Scientist: The target is a ferric uptake regulation protein from Aeromonadales: MLQRRNSKQRNVIREYLCGRIDHPTAEKLYKEIRLEHPKMSLGTVYRNLMFLTDIGEIQALDVGDGITHFDPNPMPHAHFYCKKCKRVFDVFMDDYEKIQNIFANNVQGKVESCAVSLTGSCKECSENN

The starting binder is a nanobody: QVQLQESGGGLVQAGGSLRLSCAASGQTSSILIMGWFRQAPGKEREFVALIYLGNGYTYYADSVQGRFTISRDNAETTVYLQMNSLKPEDTAVYYCAAVTIGGGKGRGGFDYWGQGTQVTVSS

Folding the sequences together gives this model.
């Protein structure tokens, strides 16, 4: 019973997160999920997002706004945060791993993780300025 | 505007294989993710598989993991679903779906859908 309920709640969270490109926060997902799943708590949403992050199924991001965002795509890639519209975009590039190694080679120590986050104004916000 | 057209559905015996295709047309450069959903009679539509066009990442529903493979044609905006070891429970209408730059909100973020192709697995 309890293990089955946890799997059902986790699958709901997977369903709402998969295919997202807006990199939602736990609160944003919670507000959307509770419309159809009113017994789902924010705490349950957050704990399951952290569990999925811990097992490598998704990743948690810090994009510089002080709030954790979640990306259903766990493969290493960069992100771009638009300060004007507050959107987070994926940045895909073929040689991302090589670029990470270039930065790591300039560190006196053993690098265990690397995250690239860019901040600025997206094309739409720059053109509308 | 994006249009999605599925093909390759049909009748197959249990244990058999089938390959679905989804061709995208229109503003295909706006597509970031393509995927497959299915709906059996009397059931809600359920997620099957997706692929990120930017880096090739794939993700599968537990019920099809290890049996189904999603792939893409690098030269075309066409996505395939190779379905192996088919079971009667796989009988459904299979829908191609896409997430575009303008979408990605709400449940799953898929904002364009095909008309569906019937897959029937006989016992």

Where do they meet?

Colleague: The site centers on two target loops, C18 to D22 and P72 to M75, with E57, F92 and the helical residues E15, Y16 and E36 around them. Numbering runs sequentially along each chain, without an antibody scheme. All structures and binding effects here are predicted rather than measured.

Scientist: What does the binder edit L50M do to binding?

Colleague: Binding is predicted to weaken. Both side chains rest against the target's C18 from CDR2, so the contacts don't explain the loss. Flexible methionine may fit less well than branched leucine. L50 stays.

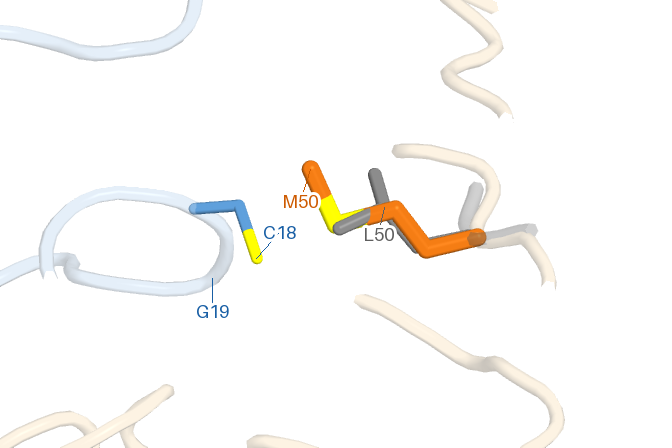
L50M beside the target's C18 and G19, with the old side chain gray, the new one orange and target residues blue. Here and below, any dashes link polar atoms that lie close in one sampled model; the text follows the consensus of the predictions, so the two can differ.

Scientist: If the parent sequence acquires N55G, which way does binding move?

Colleague: Probably nowhere, by the prediction. In CDR2, N55 hydrogen-bonds to the target's N73 and lies against F92, while glycine makes no lasting contact. Those interactions seem dispensable, though the edit gains nothing and is dropped.

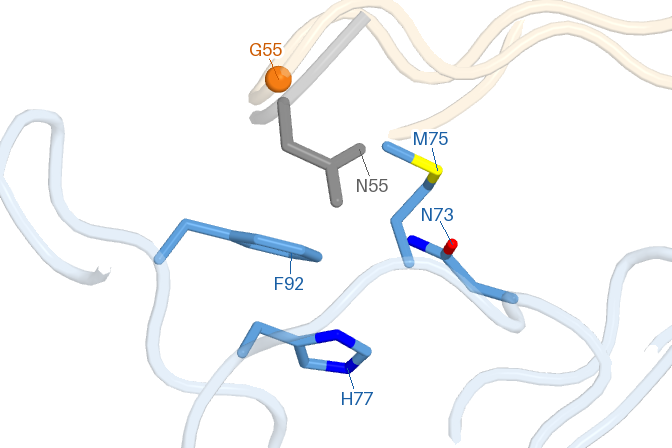
N55G with the target's N73, M75, H77 and F92.

Scientist: What is your best estimate for I101P?

Colleague: It strengthens binding, by this estimate, and enters the parent sequence. The contacts don't show why. Either residue at this CDR3 position only grazes the target's I21, and the binder's L50, V99 and F110 lose contacts with C18 or G19. Removing the bulky isoleucine may let the loop settle differently.

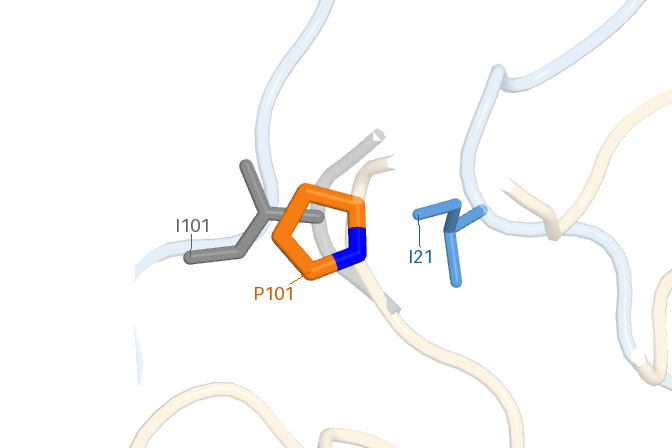
I101P near the target's I21.

Scientist: What consequence does Y52F have?

Colleague: Essentially none is predicted. Both rings sit against the target's N73, suggesting this CDR2 position doesn't need the hydroxyl. Elsewhere, the binder's G108 gains a backbone bond to the target's G19, while G104 loses one to I21. The parent sequence keeps tyrosine.

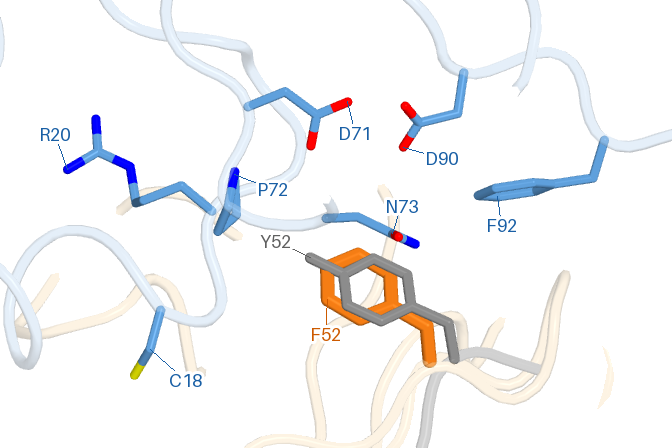
Y52F amid the target's C18, R20, D71, P72, N73, D90 and F92.

Scientist: Suppose we make K105R. Where does binding go?

Colleague: It is expected to stay flat. The CDR3 lysine lies against the target's D22, whereas arginine merely brushes R20 and D22. The positive charge survives, and the closer contact apparently matters little. K105 remains.

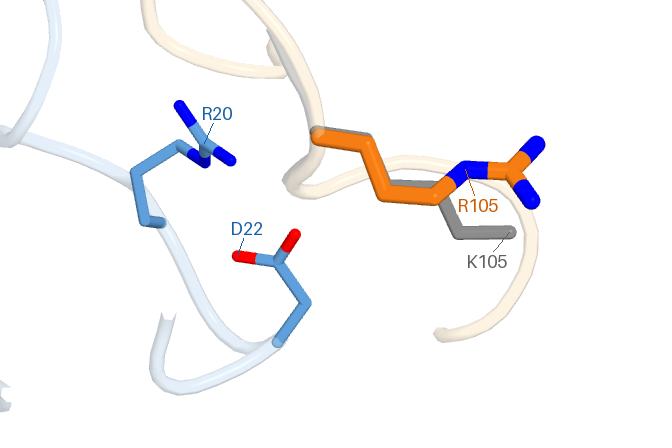
K105R near the target's R20 and D22.

Scientist: Does Y57S strengthen, weaken or preserve binding?

Colleague: It weakens it greatly, by this estimate, and is not kept. The CDR2 tyrosine covers the target's N73, P74 and M75. With serine, the binder has no reliable modelled placement. A broad ring suits proline and methionine surfaces, and serine is probably too small to replace it.

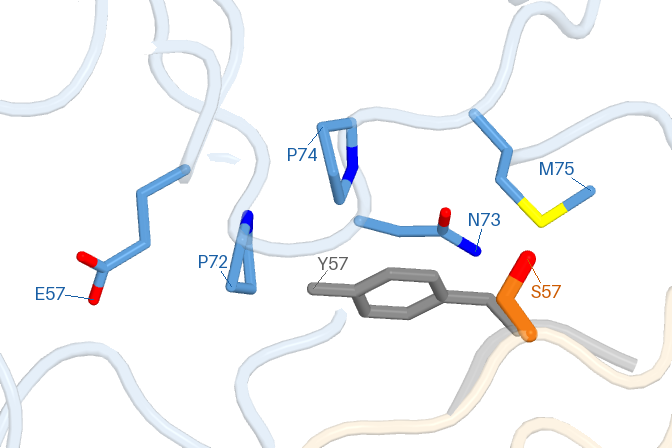
Y57S laid onto the earlier design's pose, with the target's E57 and P72 to M75.

Scientist: How does G104P affect binding?

Colleague: Predicted binding becomes much weaker. The backbone of this CDR3 glycine hydrogen-bonds to the target's R20 and to the backbone of I21, while proline holds no stable contact. Proline lacks an amide hydrogen and restricts backbone angles, which may disrupt that close approach. Glycine stays.

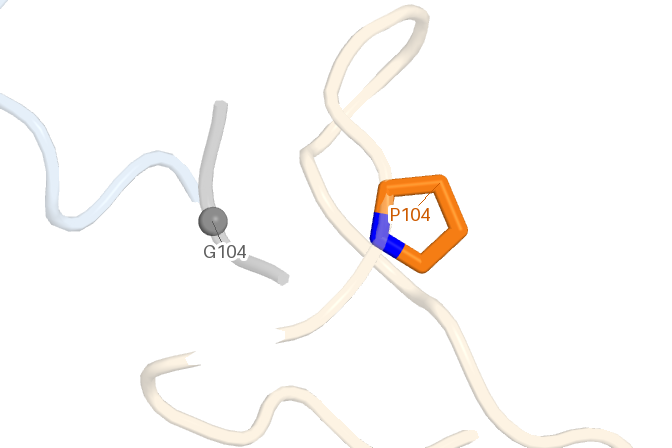
G104P with the old binder laid onto the new pose, where no target residue is close enough to draw.

Scientist: And if the parent sequence takes on Y52W?

Colleague: Binding moves upward in the prediction, and the edit is carried forward. Tyrosine lies against the target's N73, but tryptophan also reaches I21, P72 and F92. Its larger ring plausibly bridges the two loops through nonpolar contact. The binder's F47, L50 and V99 also gain contacts, although G104 loses its backbone bond to the target's I21.

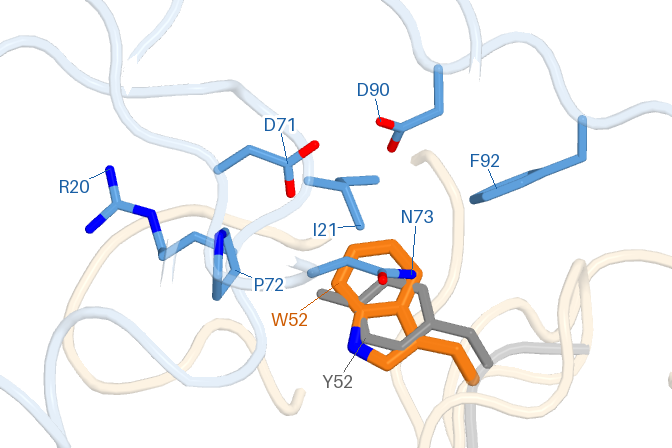
Y52W amid the target's R20, I21, D71, P72, N73, D90 and F92.

Scientist: What would you estimate for G104M?

Colleague: Weaker binding, by this estimate, so glycine stays again. Methionine lies along the target's R20, I21 and D22, but the backbone bond to R20 disappears, as does the one between the binder's G108 and the target's Y16. Together with proline, this suggests that glycine's backbone geometry is worth more than added surface.

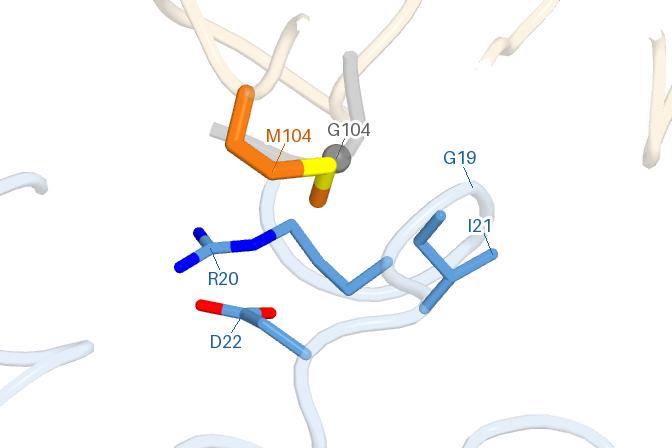
G104M beside the target's G19 to D22.

Scientist: What follows from R107P?

Colleague: Binding is computed to weaken. This CDR3 arginine rests on the target's Y16 and forms a salt bridge with E36. Proline keeps only the Y16 contact, and the binder's G104 loses its bond to R20. Lost charge pairing is a likely cause, perhaps alongside a changed loop shape. R107 is retained.

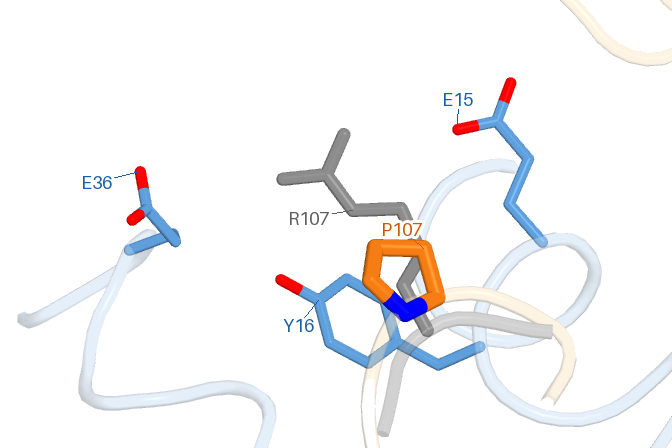
R107P with the target's E15, Y16 and E36.

Scientist: With G108R, which direction would binding move?

Colleague: Most likely it stays level in the model. The CDR3 glycine makes backbone bonds with the target's E15, Y16 and G19. Arginine concentrates on E15, with packing, a salt bridge and a hydrogen bond to its backbone. Meanwhile, the binder's Y59 lets go of the target's E57. Gains and losses may cancel, and the edit is left out.

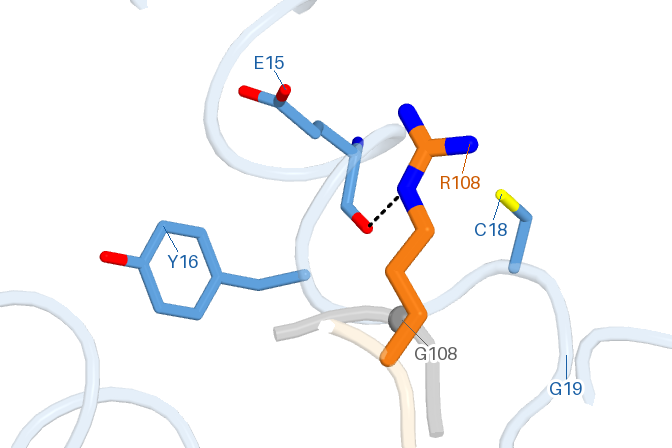
G108R with the target's E15, Y16, C18 and G19.

Scientist: Does P101A raise, lower or preserve binding?

Colleague: It preserves it, by this estimate. Alanine, like proline, hardly reaches the target's I21. The earlier gain therefore seems to owe more to removing isoleucine than to proline's rigidity. The parent sequence keeps P101.

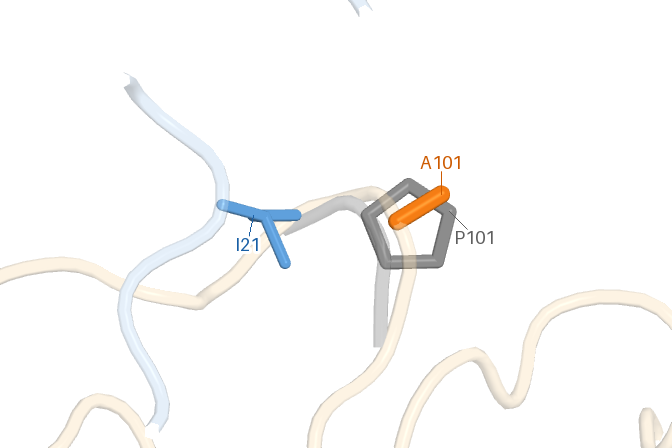
P101A near the target's I21.

Scientist: What does G109A do?

Colleague: Predicted binding becomes stronger, and the edit is kept. The CDR3 glycine only skims the target's G19 and R20, whereas alanine settles against G19. A methyl group may fit well where the target has no side chain, and may steady the loop. The binder's G104 regains its backbone bond to I21, K105 meets D22 and N55 meets M75, although L50 and Y59 leave C18.

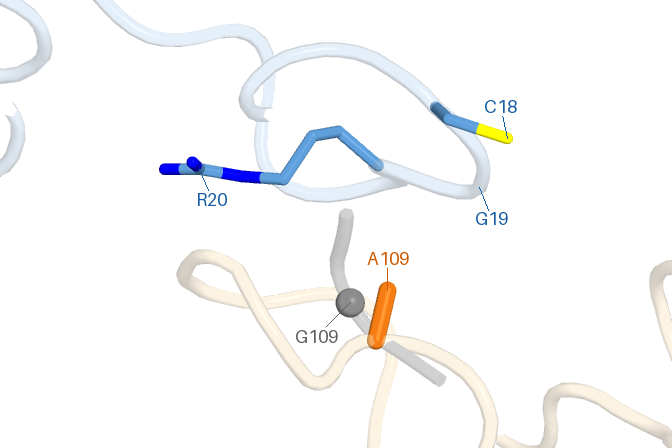
G109A beside the target's C18, G19 and R20.

Scientist: If the parent sequence acquires R107L, where does binding go?

Colleague: Sharply downward, the prediction says. Arginine now forms salt bridges with the target's E15 and E36 while resting on Y16. Leucine touches E15 and Y16 but cannot pair with either acid, and the binder's Y59 and G104 lose hydrogen bonds too. As with proline, nonpolar contact seems a poor substitute for charge, so arginine stays.

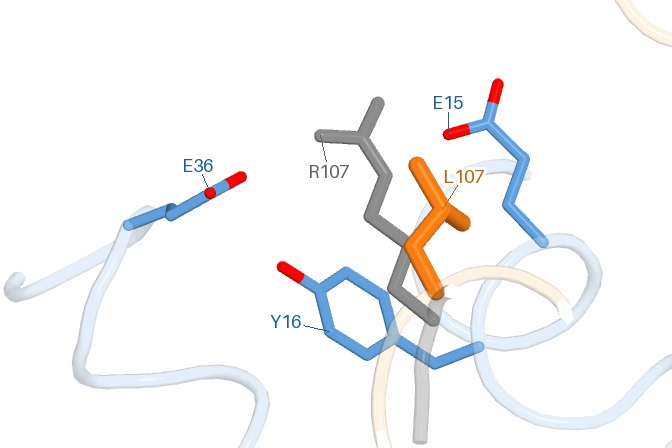
R107L with the target's E15, Y16 and E36.

Scientist: What is your estimate for Y57R?

Colleague: Much weaker binding, by this estimate, and tyrosine is retained. In place of the ring's contacts with the target's N73, P74 and M75, there is no dependable modelled pose. Since both small serine and long arginine fare badly, this patch probably needs a flat, largely nonpolar face.

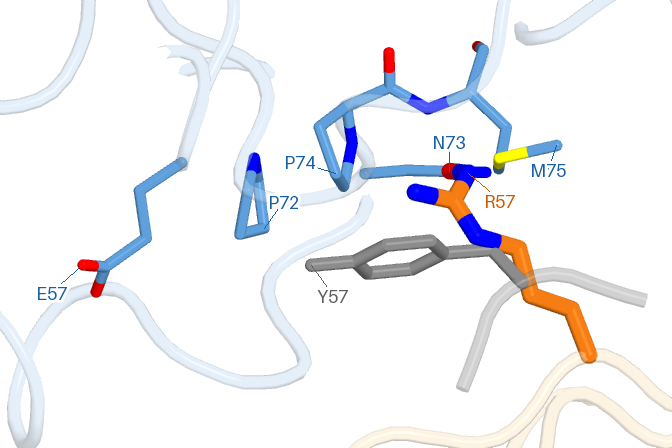
Y57R laid against the target's E57 and P72 to M75.

Scientist: Which design is best overall?

Colleague: The one combining Y52W, I101P and G109A. It has a confidently modelled interface and is predicted to bind far better than the start.

Its sequence is: QVQLQESGGGLVQAGGSLRLSCAASGQTSSILIMGWFRQAPGKEREFVALIWLGNGYTYYADSVQGRFTISRDNAETTVYLQMNSLKPEDTAVYYCAAVTPGGGKGRGAFDYWGQGTQVTVSS

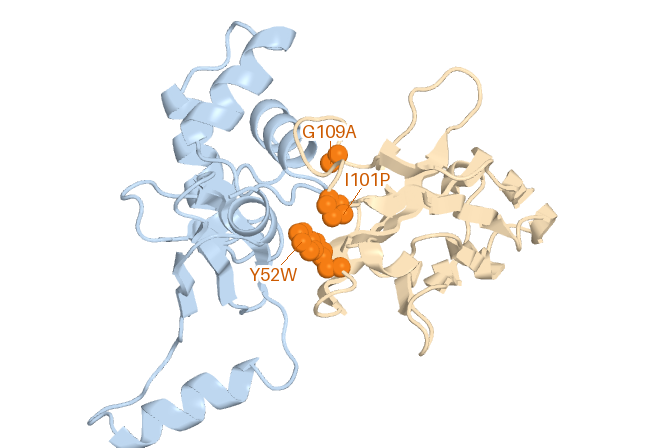
The whole final complex, with the target pale blue, the binder pale orange and side chains that differ from the start as orange spheres.

Scientist: So what does this target want from a binder?

Colleague: The predictions favor aromatic rings in CDR2: tyrosine at 57 over the target's N73 to M75, and tryptophan at 52 spanning I21, P72, N73 and F92. In CDR3, they favor arginine at 107 for the target's E15 and E36, glycine at 104 for backbone bonding, alanine at 109 against G19, and proline or alanine at 101.

Binder positions 55, 105 and 108 tolerate the edits tried, without predicted gain. The predictions argue against methionine at 50, serine or arginine at 57, proline or methionine at 104, and removing the charge at 107.